The target is a DnaD domain-containing protein from Bacillaceae: MVEAKKELSLIEYCKYATPTEVLKAATNGNVRGLDMLALRMVMARNKLPVEVVNVMIVYFFKTFANTVYDRNDLLKIYDHWLKHNVQTFVQAKQMTATDIHTILKKTDPA

The starting binder is a nanobody (VHH): ELQLVESGGGLVQAGGSLTVSCAASGSISSLALMGWSRQAPGKERELVAEIFDDGDPNYADTVKGRFTISRDNAKNTLYLQMNSLKPEDTAMYYCAAVSPSSGRGDDYDYWGQGTQVTVSG

Co-folded model of the target and the binder:
């Protein structure tokens, strides 16, 4: 069997890494205390599987790493995925197809 | 209203050491995150170091190995020990904290007025 050269995608990393490791990867090693505090807030919810939270980290920080953001927006994504019964890695991946700003605008009343 | 007052700034030669302190007007034991930021003239404010309520610290790459953050909950004081100081460390140093009841999320909630650190040479 040919040994395929495996490129570990950030999404595939979510299947076995810790949330802290995923956050570090998603921010290119630039983890700020407010990023970690946001992570601690979602982990305290303890309602979604870890691999789902890991995909959520990648999804959120793809847009917000190294920017000014509202860490409550991460909780909004968490609650949105919980409402849609996102319980598996595959379901979480499917949720990332939606533009994150679509979700945040709908949960941030004007 | 929690108030933060920095002290201990001053003039120091390159390669020297300095400790800055931040006295809080109330208990800091429940503050989830405290930190130090700095701003040099003409530059944006940048995070230097932060420390969680469990004592876990985080540092900017530019100060790693040279600076140590600590908090003394009994004295309601946050410290920044700065070693091997460089001229690039010259800035106004600000103490900051995240409120236990705030859900704002986009920055620290409380800020001090700052203490000037000047590194010559």
């Amino acid at each position: 069997m040919v040994e395929a050269k495996k490129e570990l995608s950030l999404i595939e990393y979510c299947k076995y890494a810790t949330p802290t490791e995923v956050l570090k990867a998603a921010t290119n090693g630039n983890v700020r205390g407010l990023d970690m505090l946001a992570l601690r807030m979602v982990m305290a919810r303890n309602k979604l599987p870890v691999e789902v939270v890991n995909v959520m980290i990648v999804y959120f920080f793809k847009t917000f790493a190294n920017t000014v953001y509202d860490r409550n927006d991460l909780l909004k994504i968490y609650d949105h995925w919980l409402k849609h019964n996102v319980q598996t890695f595959v379901q979480a991946k499917q949720m990332t197809a939606t533009d994150i700003h679509t979700i945040l605008k709908k949960t941030d009343p004007a | 209203e929690l108030q933060l007052v920095e002290s201990g700034g001053g003039l120091v030669q390159a390669g020297g050491s300095l400790t800055v302190s931040c006295a809080a007007s109330g208990s800091i034991s429940s503050l989830a995150l405290m930190g130090w930021s700095r701003q040099a003239p003409g530059k944006e404010r940048e995070l230097v170091a932060e420390i969680f309520d469990d004592g876990d610290p985080n540092y900017a790459d530019t100060v790693k190995g040279r600076f140590t953050i600590s908090r003394d909950n009994a004295k309601n004081t946050l410290y920044l020990q700065m070693n091997s100081l460089k001229p690039e460390d010259t800035a106004m140093y600000y103490c900051a904290a995240v409120s236990p009841s705030s859900g704002r999320g986009d920055d620290y909630d409380y800020w001090g007025q700052g203490t000037q650190v000047t590194v010559s040479g």

The site on the target spans two stretches. One holds Val31 and Arg32 in a loop, then helical Gly33, Leu34, Met36, Leu37 and Arg40. The other holds loop residues Val68, Tyr69 and Asp70, then helical Arg71 and Asn72.

Every structure here is a model, and every verdict on binding is computed rather than measured. Numbering runs sequentially along each chain, with no antibody scheme. Each round tests a change against the reference, the best design so far. At first that is the starting nanobody, which has no reliable placement on the target.

## Round 1: F52Y

What does adding a hydroxyl to the binder's Phe52, in CDR2, do?

Result: Predicted affinity falls. Neither version settles convincingly on the target, so contacts cannot explain the drop. Phe52 stays.

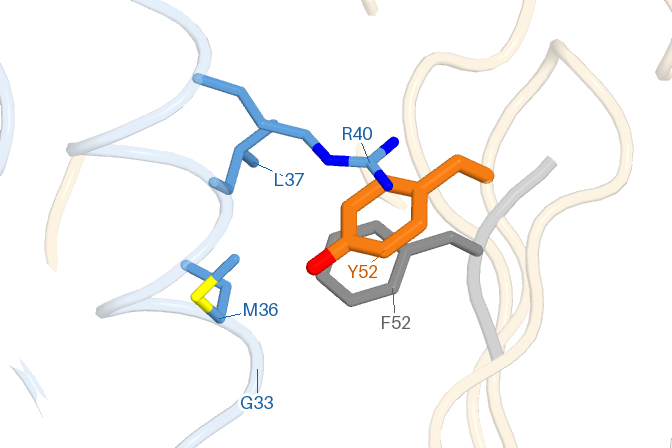
F52Y with target Gly33, Met36, Leu37 and Arg40, showing the old side chain in gray, the new one in orange and the target's residues in blue. The close-ups each come from a single predicted structure, whose polar contacts are dashed; the discussion ignores those that don't recur across predictions.

## Round 2: E50F

What if an aromatic ring replaces the acidic side chain of Glu50 in CDR2?

Result: The change is expected to hurt binding. The nanobody's placement is uncertain both before and after, leaving no structural explanation. The starting design remains the reference.

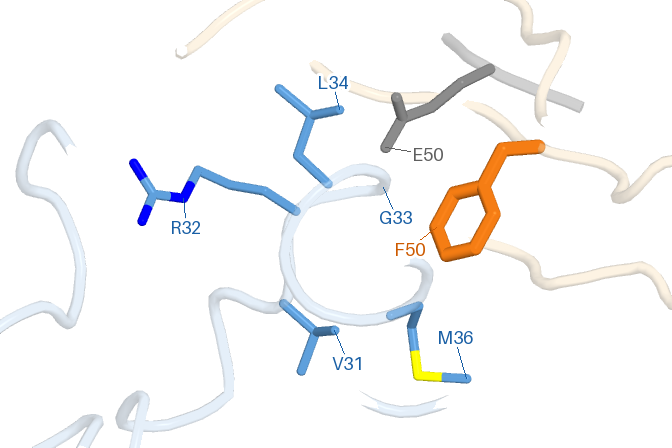
E50F with target Val31, Arg32, Gly33, Leu34 and Met36.

## Round 3: E50D

How does aspartate compare with glutamate at the same position?

Result: Predicted binding is far stronger. The nanobody now takes a well-defined position, with Asp50 hydrogen-bonding to the backbone of target Gly33. Aspartate keeps the charge but is one carbon shorter, which may put its carboxylate at a suitable distance as the two surfaces close. E50D is carried forward.

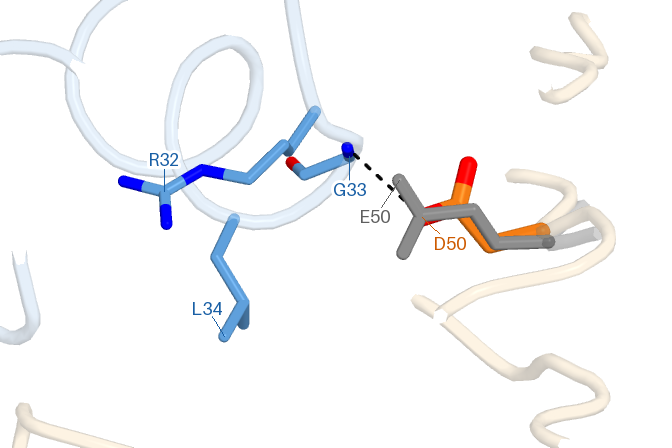
E50D with target Arg32, Gly33 and Leu34.

## Round 4: D50S

What happens when the binder's Asp50 becomes a small, neutral serine?

Result: Predicted affinity falls sharply. The model no longer places the nanobody with confidence. Serine can form hydrogen bonds, but it probably lacks the reach or charge to reproduce aspartate's bond to target Gly33. Asp50 is kept.

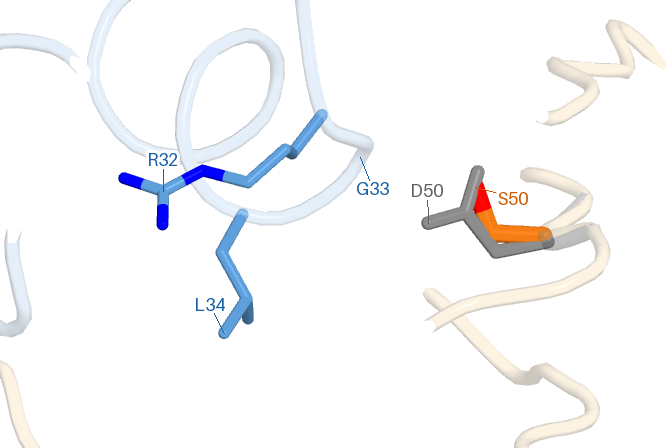
D50S laid onto the earlier design's pose, with target Arg32, Gly33 and Leu34.

## Round 5: G105L

What does a leucine do in place of Gly105 in CDR3?

Result: It is predicted to diminish binding greatly. The backbone of Gly105 hydrogen-bonds to target Arg71, including a main-chain to main-chain bond, whereas the leucine variant has no dependable binding mode. Such a close approach may rely on glycine's small size or flexibility. Gly105 stays.

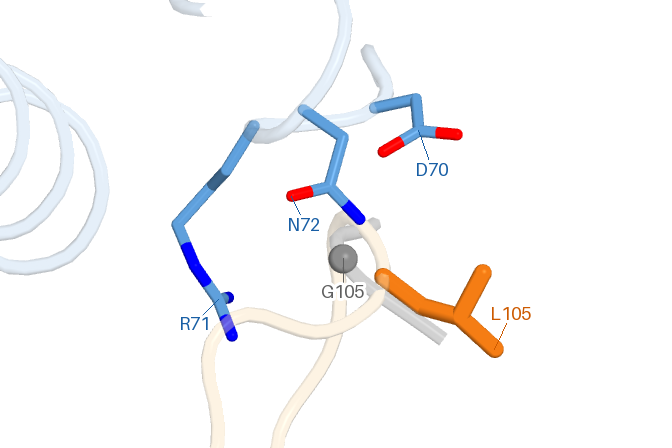
G105L with target Asp70, Arg71 and Asn72.

## Round 6: F52Y

How does tyrosine fare at binder position 52 now that Asp50 is present?

Result: Predicted binding is much weaker. In the reference, Phe52 rests against target Met36, Leu37 and Arg40, and with tyrosine the complex becomes uncertain. The hydroxyl plausibly adds too much length or polarity for this largely greasy patch. The change is dropped.

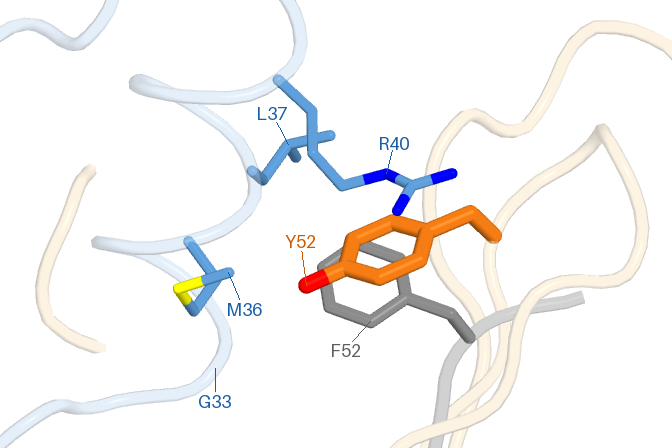
F52Y with target Gly33, Met36, Leu37 and Arg40.

## Round 7: D109F

What if Asp109 in CDR3 becomes phenylalanine?

Result: Predicted affinity falls steeply. Asp109 only grazes target Arg71, yet the variant cannot be placed reliably. So slight a contact does not explain the loss, though the charge might matter near the arginine or help shape the loop. Asp109 remains.

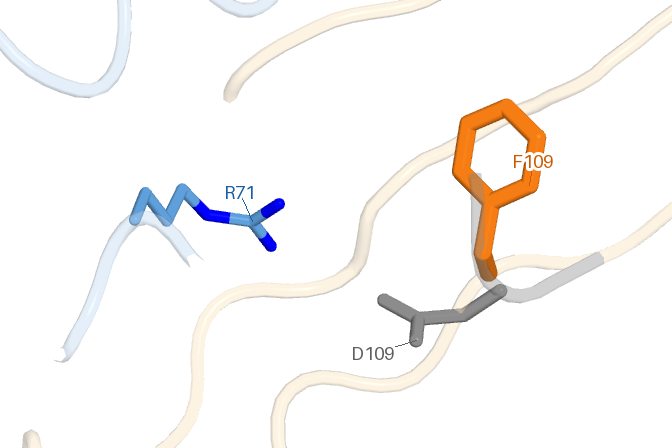
D109F laid onto the earlier design's pose, with target Arg71.

## Round 8: Y108F

What comes of removing the hydroxyl from Tyr108 in CDR3?

Result: This is expected to hurt binding badly. Tyr108 lies against target Leu34, and although phenylalanine keeps the ring, the variant has no clear position on the target. The contacts show no role for the hydroxyl, which may instead support the nanobody's own structure. Tyr108 is kept.

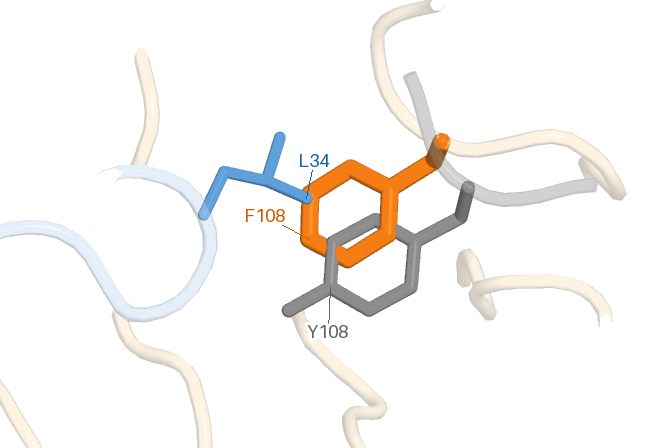
Y108F with target Leu34.

## Round 9: D106K

What does reversing the charge at Asp106 in CDR3 do?

Result: Predicted affinity rises. Aspartate only brushes target Val68, Tyr69, Asp70 and Arg71, while lysine packs against Val68 and Asp70. Its long hydrocarbon stem likely suits the valine, and its positive charge may relieve repulsion from the target's aspartate.

The surrounding loop also gains hydrogen bonds, from the backbone of Gly103 to target Asn72 and from that of Asp107 to target Arg71. The reference is now E50D+D106K.

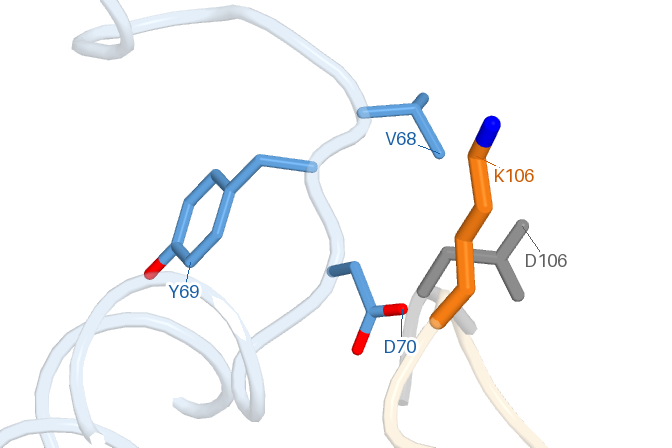
D106K with target Val68, Tyr69 and Asp70.

## Round 10: D50Q

How does glutamine do in place of the binder's Asp50?

Result: Predicted binding is far weaker. The well-defined complex, with its hydrogen bond to target Gly33, gives way to an uncertain one. Glutamine is neutral and as long as glutamate, so the variants together suggest that both short reach and negative charge matter here. Asp50 stays.

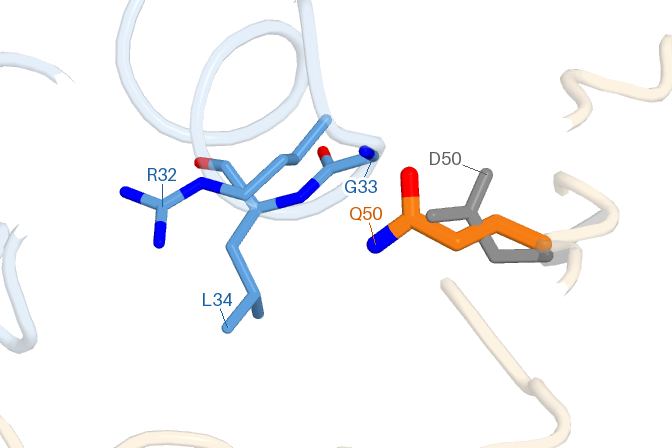
D50Q laid onto the earlier design's pose, with target Arg32, Gly33 and Leu34.

## Round 11: G105R

What if the binder's Gly105 becomes a long, charged arginine?

Result: The change is predicted to diminish binding. Arg105 keeps the main-chain pairing with target Arg71 but loses glycine's other hydrogen bond to it. Binder Asp107 also loses its bond to Arg71, and Lys106 trades target Val68 for Tyr69. The loop seems to accommodate the side chain by shifting, and the reference is unchanged.

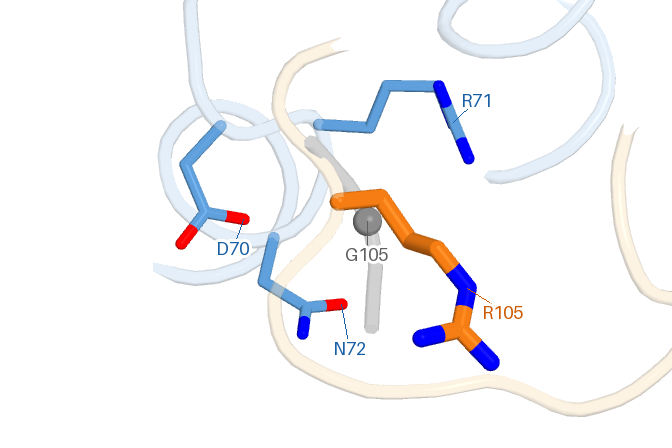
G105R with target Asp70, Arg71 and Asn72.

## Round 12: G105I

And what of a branched isoleucine at that position?

Result: Predicted affinity falls a long way. Ile105 packs against target Arg71, but glycine's hydrogen bonds are gone and binder Lys106 slips off target Val68. Side-chain packing appears to be a poor substitute for backbone bonding here. Gly105 is retained.

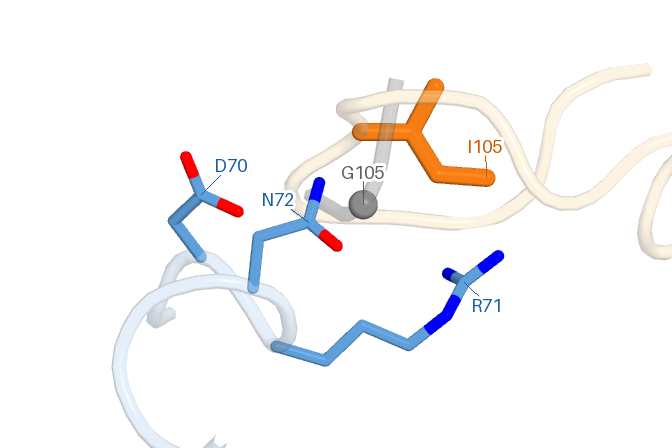
G105I with target Asp70, Arg71 and Asn72.

## Round 13: L33T

What happens when Leu33 in CDR1 becomes threonine?

Result: Expected binding is much weaker. The leucine covers target Gly33 and Leu34, and without it the nanobody's placement is doubtful. Threonine is shorter and more polar, so it probably cannot fill the space over this nonpolar piece of helix. Leu33 stays.

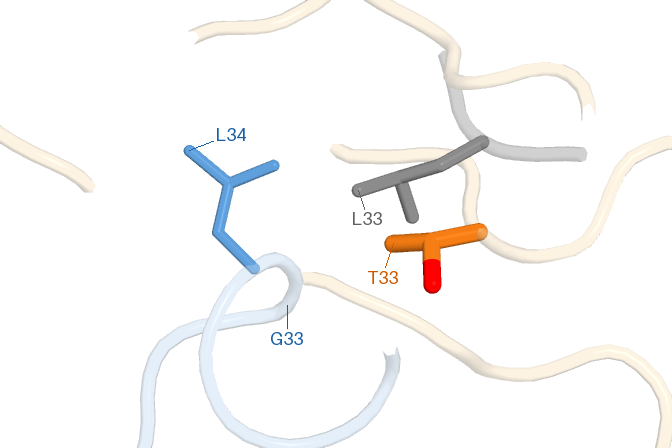
L33T with target Gly33 and Leu34.

## Round 14: F52L

How does leucine compare with phenylalanine at binder position 52?

Result: It is predicted to boost binding greatly. Phe52 touches target Gly33, Met36, Leu37 and Arg40, and Leu52 keeps all of these but Arg40. Meanwhile, the binder's Ala32 and Leu33 both gain packing against target Leu37.

A smaller hydrophobic side chain may let CDR1 settle closer to the helix, which would also fit the poor showing of the bulkier tyrosine. The reference becomes E50D+F52L+D106K.

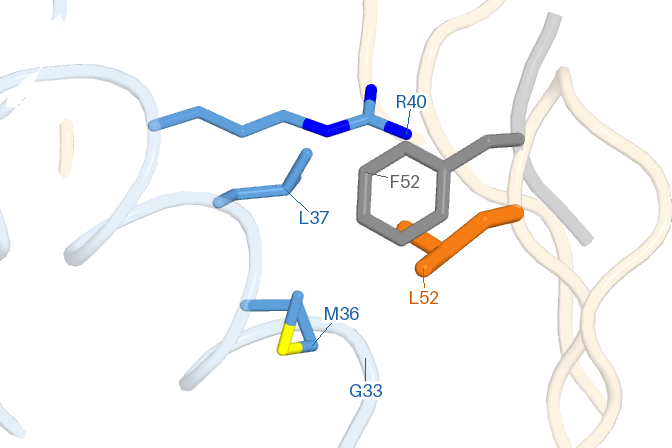
F52L with target Gly33, Met36, Leu37 and Arg40.

## Round 15: A32I

What does enlarging Ala32 in CDR1 to isoleucine do?

Result: Predicted affinity is about the same. Either residue sits against target Leu37, so the extra bulk finds no new partner. Elsewhere, binder Asp107 loses its backbone hydrogen bond to target Arg71. The reference keeps Ala32.

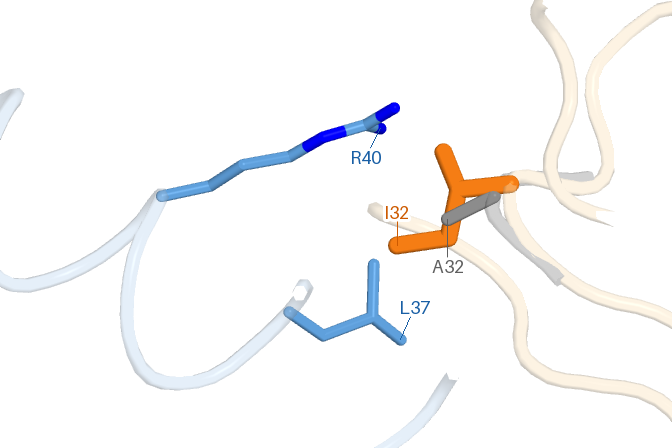
A32I with target Leu37 and Arg40.

## Round 16: Y108A

What if alanine replaces the binder's Tyr108?

Result: Predicted binding is far weaker. Tyrosine reaches target Leu34, while alanine makes no lasting contact. Binder Lys106 and Asp107 both leave target Val68, and Asp107 loses its bond to target Arg71. New packing between binder Asn58 and target Arg32 does not compensate. Tyr108, which seems to brace CDR3 as well as touch the target, is kept.

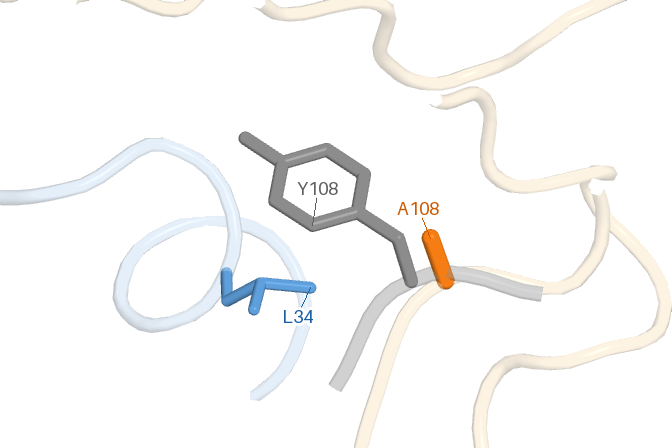
Y108A with target Leu34.

## Round 17: D53N

What is the effect of swapping Asp53 in CDR2 for its neutral counterpart, asparagine?

Result: The swap is expected to hurt binding. Asp53 forms a salt bridge with target Arg40, whereas Asn53 has no consistent partner on the target. The two side chains are similar in size, which points to the lost charge as the cause. Asp53 stays.

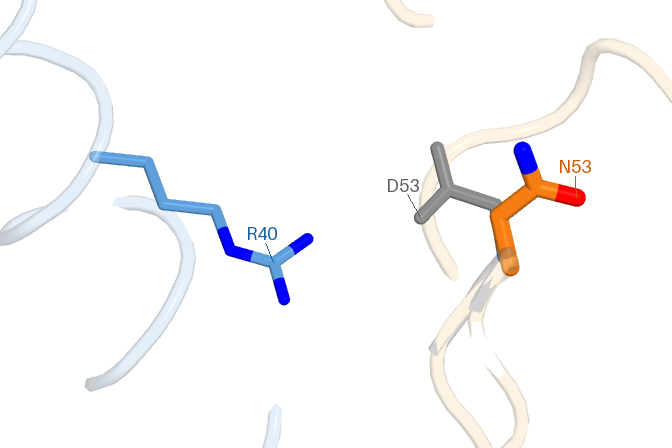
D53N with target Arg40.

## The final design

The best design is E50D+F52L+D106K, with a confidently modelled interface and far stronger predicted binding than the start.

Its sequence is: ELQLVESGGGLVQAGGSLTVSCAASGSISSLALMGWSRQAPGKERELVADILDDGDPNYADTVKGRFTISRDNAKNTLYLQMNSLKPEDTAMYYCAAVSPSSGRGKDYDYWGQGTQVTVSG

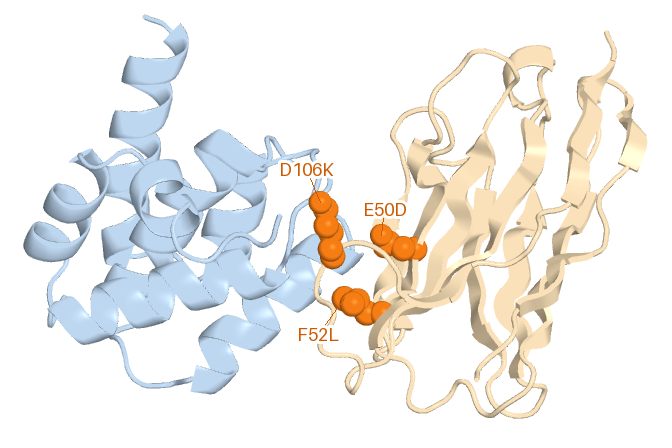
The whole final complex, with the target in pale blue, the binder in pale orange and the side chains of E50D+F52L+D106K as orange spheres.

## What this target wants from a binder

Over the target helix carrying Gly33, Leu34, Met36 and Leu37, the predictions favor closely fitting hydrophobic side chains. That means leucine at binder positions 33 and 52 and tyrosine at 108, with Ala32 and Val98 adding contact with target Leu37. Position 32 tolerates isoleucine without benefit. Framework Leu47, untested like Val98, rests on target Arg32.

Around that patch, they favor short acidic side chains on the binder: Asp50 for the backbone of target Gly33, and Asp53 for target Arg40, which also forms a salt bridge with the untested Asp54.

At the second stretch, they favor a CDR3 whose backbone can hydrogen-bond to target Arg71 and Asn72, with glycine at 105 and a lysine at 106 lying against target Val68 and Asp70.

The changes to avoid in the binder, according to the predictions, are bulk at 105, aromatic rings at 52, longer or neutral residues at 50, threonine at 33, removing the acid at 53 or 109, and trimming Tyr108, even by its hydroxyl alone.